Editing an antibody Fv against a head-tail connector protein

Target, a head-tail connector protein from Alphaproteobacteria (possibly one domain of it): MTDLSALKLHLRLDADDTSEDTLLEAKLAAATAMARAYTGTSRTGPVRDEAILKIAAELYENREADAAPVEALRLLDPFRNWTFG

Starting Fv: VH: DVQLQESGPSLVKPSQTLSLTCSVTGDSIKRKLWSWIRKFPGNRLEYMGYVRSDKNKRYNPSLKSRISITRDTSKNQYYLDLNSVTTEDTATYYCANLNRGYWGQGTLVTVSA VL: DIVLTQSPATLSVTPGNSVSLSCRASQSVGTYLHWYQQKSHESPRLLIKYASLLMSGIPSRFSGSGSGTDFTLSINSVETEDFGMYFCQQSKGYLDTFGGGTKLEIK

Modelled complex:
Amino acid sequence: MTDLSALKLHLRLDADDTSEDTLLEAKLAAATAMARAYTGTSRTGPVRDEAILKIAAELYENREADAAPVEALRLLDPFRNWTFG
Amino acid sequence: DVQLQESGPSLVKPSQTLSLTCSVTGDSIKRKLWSWIRKFPGNRLEYMGYVRSDKNKRYNPSLKSRISITRDTSKNQYYLDLNSVTTEDTATYYCANLNRGYWGQGTLVTVSA
Amino acid sequence: DIVLTQSPATLSVTPGNSVSLSCRASQSVGTYLHWYQQKSHESPRLLIKYASLLMSGIPSRFSGSGSGTDFTLSINSVETEDFGMYFCQQSKGYLDTFGGGTKLEIK
């Protein structure tokens, strides 16, 4: 599961600095939605959780970002529901 | 695209303060981790520290009493100050955003009497 | 600090052959282990992020594997432009650290 504590650790933000918690929660929510849209599923797992953290971190660090970083999308590619078209 | 450029003196005398500037173009420095790394003769890399904001900085403990990393978001620059240098501080200094793989070209700083 | 130990220190190879470079961490870094190439008079170039994610523009002959404490960078069919220094870097601990490097040189 991805959560605020994990995102802070990923970003090297101190756990007891809560000054941006609302912003970070919003970035996690957006990243989760992007992962769902990209994969077509809400299934959880360690690799999906890592991708969500990377997306949330990009959205936090680059306020103009409106797309997931390529490295996060590559982590999600095996979970896409692509079949015979 | 994003470019990082170190600037500052190439020669510093022992006991002085080494001061370097990293100018960042093509992206805002806000909220991102901006690092200083140095490479000693013999190809050893040492991570010196980072700044994200006034409240989010971490320094290599071996340098803690001598190092300061600061930023100026209005100029889109960040800075290294290393106090009380000795000849052992002779190195090539890089500014970098390691998460994105962006490095400056590096600047050789020689500490010599 | 998390100490990264790279081996071998020097690796001599004939172009066309394949090699593996090792990086061992003194404590687990999960997948927060990254690989750089540095050629003479150039800045480090990020090859692999998060143990195994090949960066855009890096040839597919490069690959990375591992997690926790043991990591490998593999180069299949080494080309002449691949010679230089290779460093691992971890981003899990309180501060980043770098390995001592492996010099890849022509045999």

The site spans target helices and loops. One loop presents Arg12, Leu13 and Asp14, while the helices supply Lys54, Arg74 and the acidic Glu58, Glu61 and Glu71. Antibody residues are marked HC (heavy chain) or LC (light chain), and unmarked residues belong to the target. Numbering is sequential along each chain. All structures and binding effects here are computed, not measured.

Trial 1 changes LC Tyr50 to Phe and LC Gly93 to Pro. The tyrosine rests against Lys54, and the glycine backbone hydrogen-bonds to Arg12. Think of the pair as a predicted upgrade to binding, and the result as the working design. LC Phe50 keeps the Lys54 contact, while LC Pro93 trades the hydrogen bond for packing against Leu9 and Arg12. Proline may add nonpolar surface and stiffen CDR-L3, though either edit could be responsible.

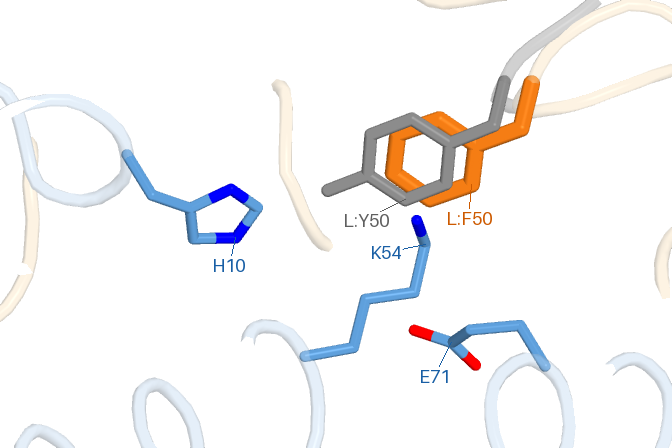
LC Tyr50 to Phe, with the old side chain in gray, the new one in orange, and target His10, Lys54 and Glu71 in blue. Each close-up shows one of several predicted models, with close polar atoms joined by dashes; the text follows the consensus of the predictions, so the two can differ.

Trial 2 changes HC Asn99 to Lys in CDR-H3, where the asparagine only grazes Glu61. When this edit enters the working design, predicted binding improves, and it is kept. The lysine forms a salt bridge with Glu61. Its reach and charge probably suit this acidic patch well enough to outweigh a lost backbone hydrogen bond from LC Leu54 to Arg74.

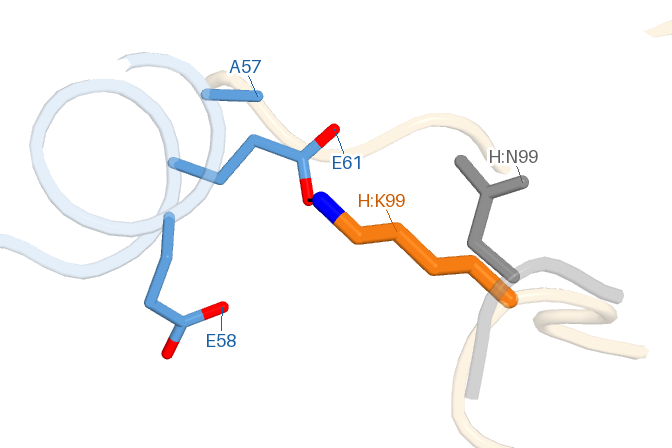
HC Asn99 to Lys, with target Ala57, Glu58 and Glu61.

Trial 3 changes HC Lys30 to His, HC Lys55 to Arg and LC Pro93 to Trp. The lysines brush Glu61 and Asp14 respectively, and the proline lies against Leu9 and Arg12. The computed binding outlook is likely neutral, so the working design stays. HC Arg55 gains a salt bridge with Asp17, and HC Arg31 one with Glu20. However, the tryptophan loses the proline's packing, and LC Tyr94 lets go of Leu9 and Arg12. Gains and losses may cancel.

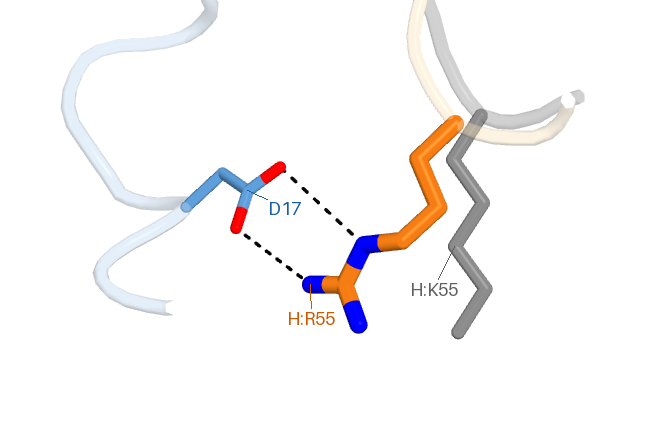
HC Lys55 to Arg, with target Asp17.

Trial 4 changes HC Ile29 to Met, HC Lys30 to Gly and LC Ser52 to Asp. The lysine skims Glu61, and the others make no lasting target contact. As modelled, this variant may well bind more tightly than the working design, and all three edits carry forward. LC Asp52 forms a salt bridge with Arg74, and HC Arg31 gains a backbone-to-backbone hydrogen bond with Glu61. Both the charge pair and a more pliable CDR-H1 could contribute.

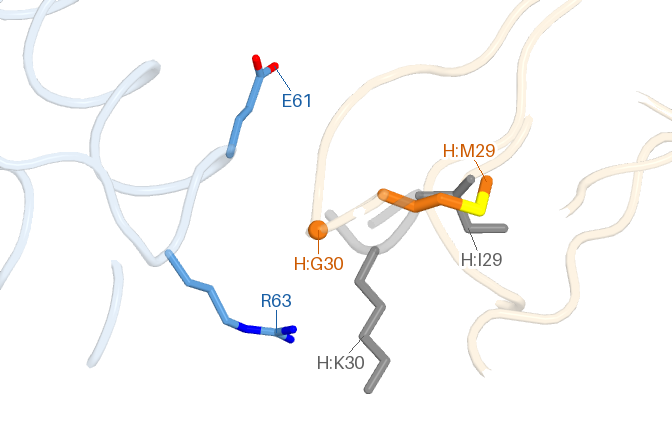
HC Lys30 to Gly and HC Ile29 to Met, with target Glu61 and Arg63.

Trial 5 changes HC Tyr50 to Asn and LC Tyr94 to Met. Both tyrosines press against Arg12 and hydrogen-bond with it, and LC Tyr94 also meets Leu9. Built from the working design, the variant is predicted to be the weaker binder and is dropped. Both replacements hardly reach Arg12, which also loses its packing with HC Leu33 and LC Pro93. Removing the rings seems to loosen the enclosure around it.

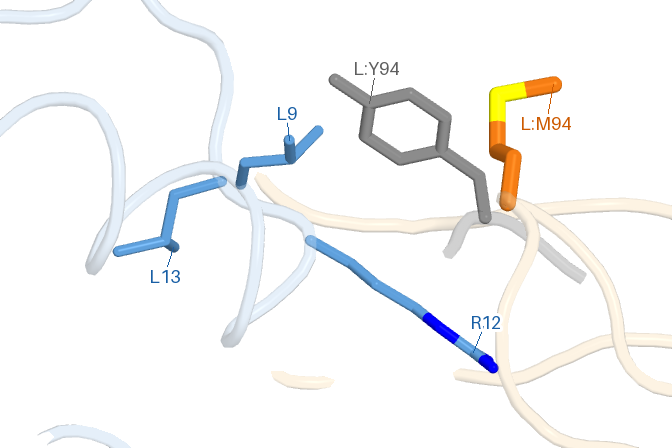
LC Tyr94 to Met, with target Leu9, Arg12 and Leu13.

Trial 6 changes HC Tyr50 to Leu and LC Leu53 to Met. The tyrosine lies against Arg12 and bonds to its backbone, while the original leucine contacts Glu71 and Arg74. The short version of the prediction is likely worse binding, and neither edit stays. LC Met53 preserves both contacts, but HC Leu50 only grazes Arg12, making the missing tyrosine the likelier cause.

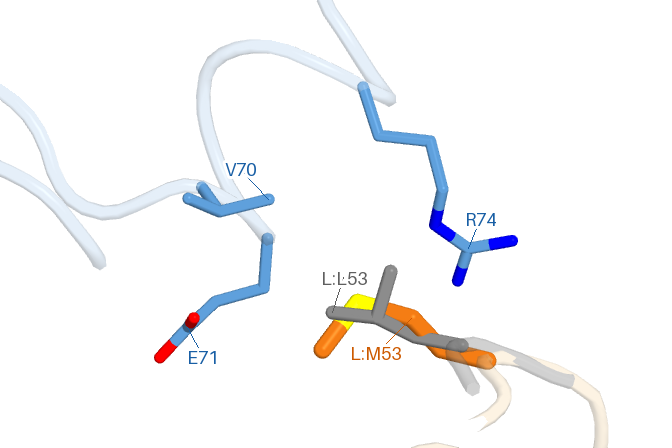
LC Leu53 to Met, with target Val70, Glu71 and Arg74.

Trial 7 changes LC Asp52 to Glu, LC Lys92 to Val and LC Tyr94 to Glu. The aspartate pairs with Arg74, the lysine brushes Arg12, and the tyrosine sits against Leu9 and Arg12. Think of this set as a predicted downgrade to binding, so it is left behind. The Arg74 bridge survives and the LC Val92 backbone bonds to Arg12, but LC Glu94 has no stable contact, and HC Arg58 loses its bridge to Asp14. Glutamate probably cannot replace the ring's packing.

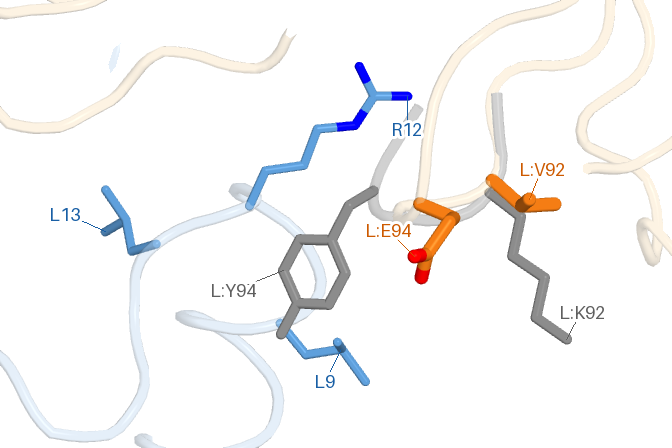
LC Tyr94 to Glu and LC Lys92 to Val, with target Leu9, Arg12 and Leu13.

Trial 8 changes HC Lys55 to Trp and HC Arg58 to Lys. The original lysine skims Asp14 and Asp17, while the arginine pairs with Asp14 and hydrogen-bonds to the Arg12 backbone. With these edits introduced, predicted binding declines, and the working design stands. HC Lys58 keeps the salt bridge but not the hydrogen bond, and HC Trp55 finds no steady partner. Arginine's branched tip may serve two partners better than lysine's single amine, though the tryptophan could also be costly.

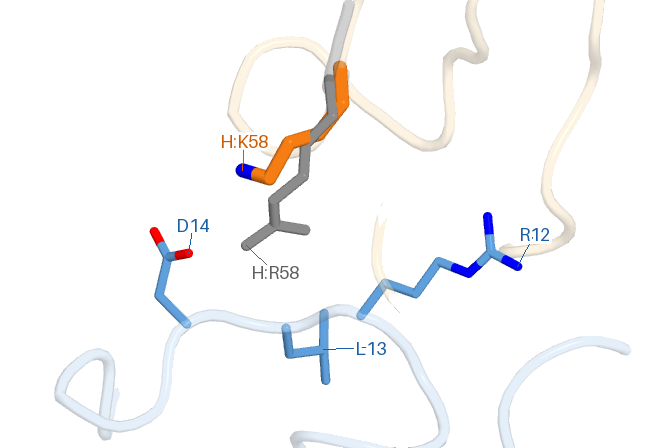
HC Arg58 to Lys, with target Arg12, Leu13 and Asp14.

Trial 9 changes HC Arg52 to His. The arginine bridges to Glu61, hydrogen-bonds to the Leu11 backbone and lies against Leu13 and Tyr60. The modelled binding outlook is likely negative, and the edit is dropped. Histidine touches Leu13 and hydrogen-bonds to Tyr60, but loses the Leu11 and Glu61 links. Shorter and mostly uncharged, it apparently cannot span these two parts of the site.

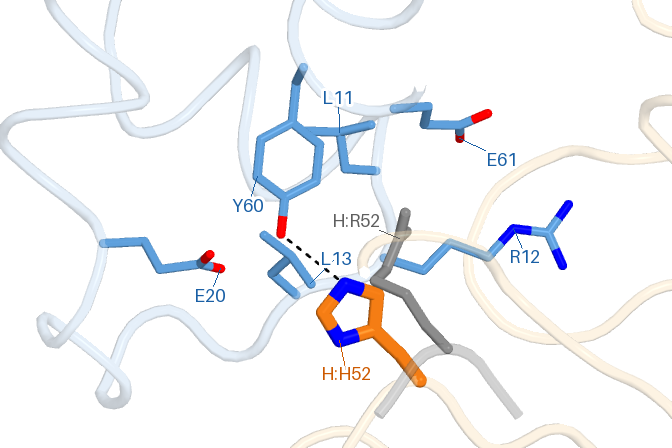
HC Arg52 to His, with target Leu11, Leu13, Tyr60 and Glu61.

Trial 10 changes HC Arg31 to His and HC Arg52 to Tyr. The first arginine lies along Tyr60, Glu61 and Arg63, and the second links Leu11 to Glu61. The variant may well bind far less tightly than the working design, by prediction, and is discarded. It cannot be placed reliably on the target, so there are no new contacts to explain the result. Losing two well-connected cations near Glu61 is a plausible cause.

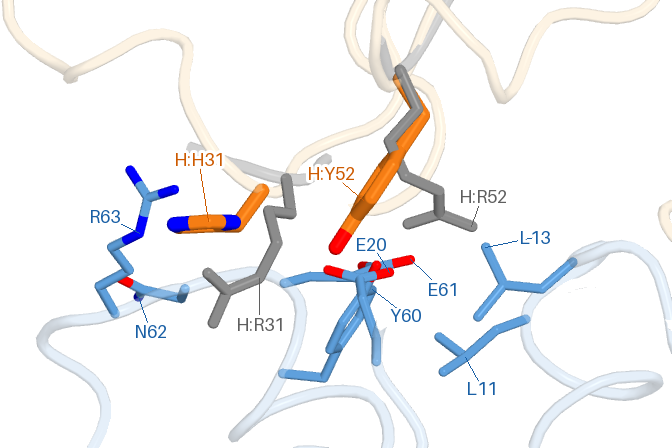
HC Arg31 to His and HC Arg52 to Tyr, laid onto the working design's pose, with target Leu11, Tyr60, Glu61 and Arg63.

Trial 11 changes HC Lys99 to Ser, LC Tyr94 to Arg and LC Asp96 to Pro. The lysine pairs with Glu61, the tyrosine contacts Leu9 and Arg12, and the aspartate pairs with Arg12. Against the working design, this variant is computed to be much the weaker binder and is not kept. Both salt bridges vanish, and LC Arg94 retains only a backbone hydrogen bond. Removing an acid while adding a cation probably makes the pocket less hospitable to Arg12.

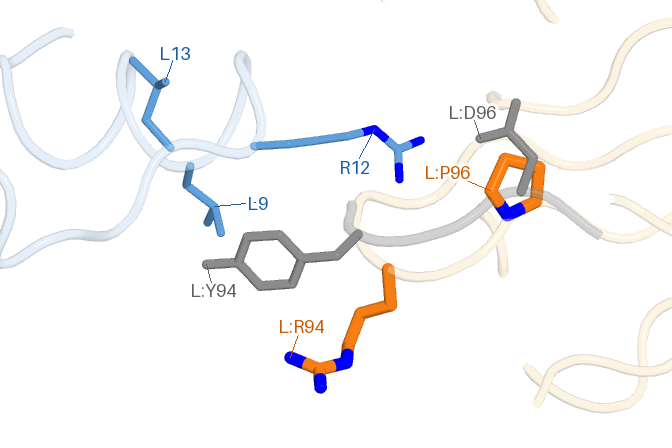
LC Tyr94 to Arg and LC Asp96 to Pro, with target Leu9, Arg12 and Leu13.

Trial 12 changes LC Phe50 to Asp, LC Leu53 to Gln and LC Leu95 to Glu. The first two together cover Lys54, Glu71 and Arg74, and the third brushes Arg12. In short, worse binding is expected, and the edits are dropped. LC Asp50 gains a salt bridge with Lys54, but packing fades at both CDR-L2 positions, and LC Tyr32 loses contacts with His10 and Glu50. These charged target side chains may favor nonpolar cover along their carbon stems.

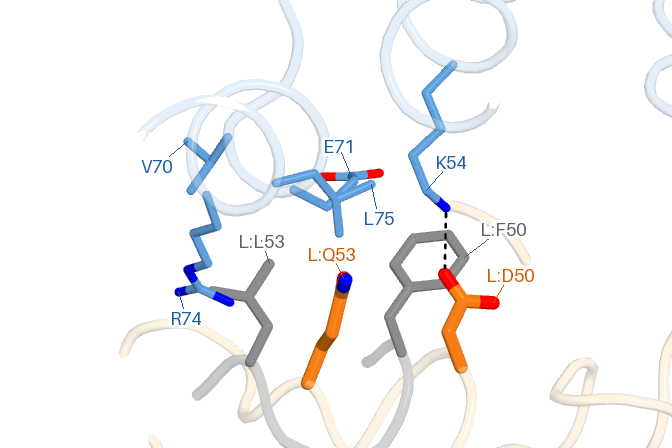
LC Phe50 to Asp and LC Leu53 to Gln, with target Lys54, Glu71 and Arg74.

Trial 13 changes HC Arg31 to Gly, HC Tyr50 to Val and HC Arg100 to Leu. The first contacts Tyr60, Glu61 and Arg63, the second holds Arg12, and the third bridges to Glu58 and Glu61. Think of the trio as a large predicted downgrade to binding, with nothing carried forward. No dependable pose emerges. Stripping several anchors at once probably explains this, but their shares are unknown.

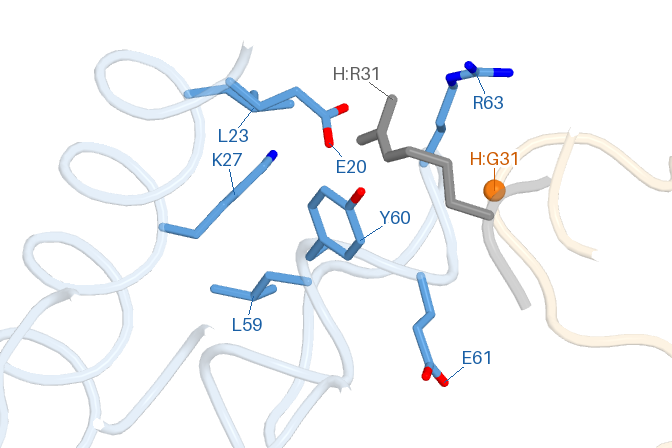
HC Arg31 to Gly, laid onto the working design's pose, with target Glu20, Tyr60, Glu61 and Arg63.

Trial 14 changes LC Tyr94 to His, replacing the ring that meets Leu9 and Arg12. When this edit is introduced, predicted binding holds steady, and the working design keeps tyrosine. Histidine preserves the packing and backbone hydrogen bond with Arg12 but loses Leu9. A flat ring against Arg12 may be enough here.

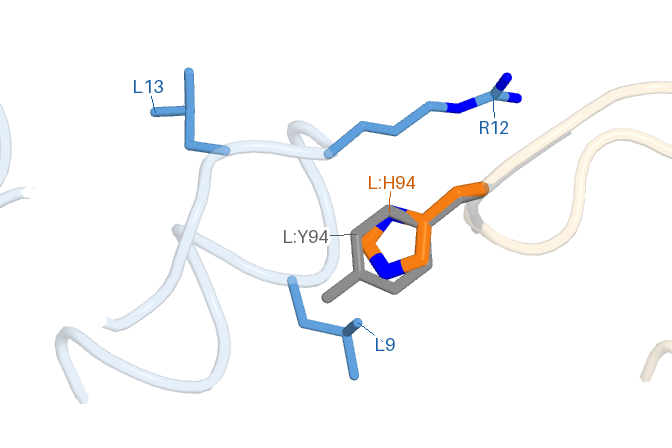
LC Tyr94 to His, with target Leu9, Arg12 and Leu13.

Trial 15 changes HC Tyr50 to Gln. The tyrosine flanks Arg12 and hydrogen-bonds to its backbone. The predicted binding outlook is likely negative, and the edit is dropped. Glutamine hydrogen-bonds to Arg12 without packing against it, and LC Pro93 and LC Tyr94 also lose contacts. This lone edit suggests that a hydrogen bond cannot substitute for the ring.

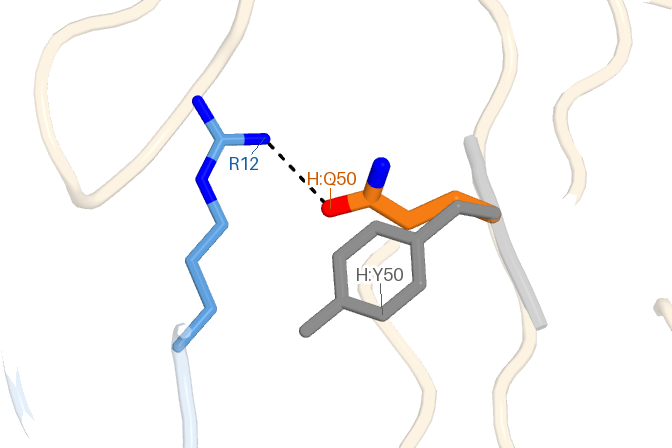
HC Tyr50 to Gln, with target Arg12.

The best design is the one from trial 4, predicted to bind far better than the start. It carries HC Ile29 to Met, HC Lys30 to Gly, HC Asn99 to Lys, LC Tyr50 to Phe, LC Ser52 to Asp and LC Gly93 to Pro.

Final Fv: VH: DVQLQESGPSLVKPSQTLSLTCSVTGDSMGRKLWSWIRKFPGNRLEYMGYVRSDKNKRYNPSLKSRISITRDTSKNQYYLDLNSVTTEDTATYYCANLKRGYWGQGTLVTVSA VL: DIVLTQSPATLSVTPGNSVSLSCRASQSVGTYLHWYQQKSHESPRLLIKFADLLMSGIPSRFSGSGSGTDFTLSINSVETEDFGMYFCQQSKPYLDTFGGGTKLEIK

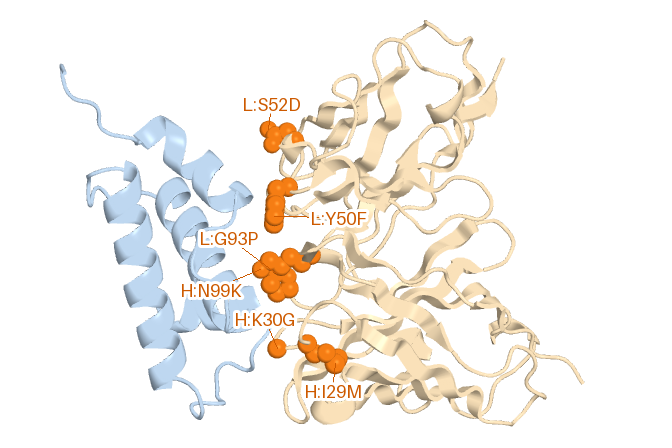
The final complex, with the target in pale blue, the binder in pale orange and the side chains that differ from the start as orange spheres.

The predictions favor a binder that encloses Arg12, with an aromatic ring at HC 50, tyrosine or histidine at LC 94, and an acid at LC 96. They also favor long cations facing Glu58 and Glu61, namely HC Arg52, HC Lys99 and HC Arg100, supported by HC Arg31 along Tyr60 and HC Arg58 beside Asp14. Around Lys54, Glu71 and Arg74, they lean toward nonpolar side chains at LC 50 and LC 53 and an acid at LC 52. Single edits support the choices at HC 50, HC 52 and HC 99 and the tolerance for histidine at LC 94, while the rest are inferred from combined edits. The changes to avoid are opening the pocket around Arg12, shortening or neutralizing the cations at Glu61, and giving up broad packing for one polar contact.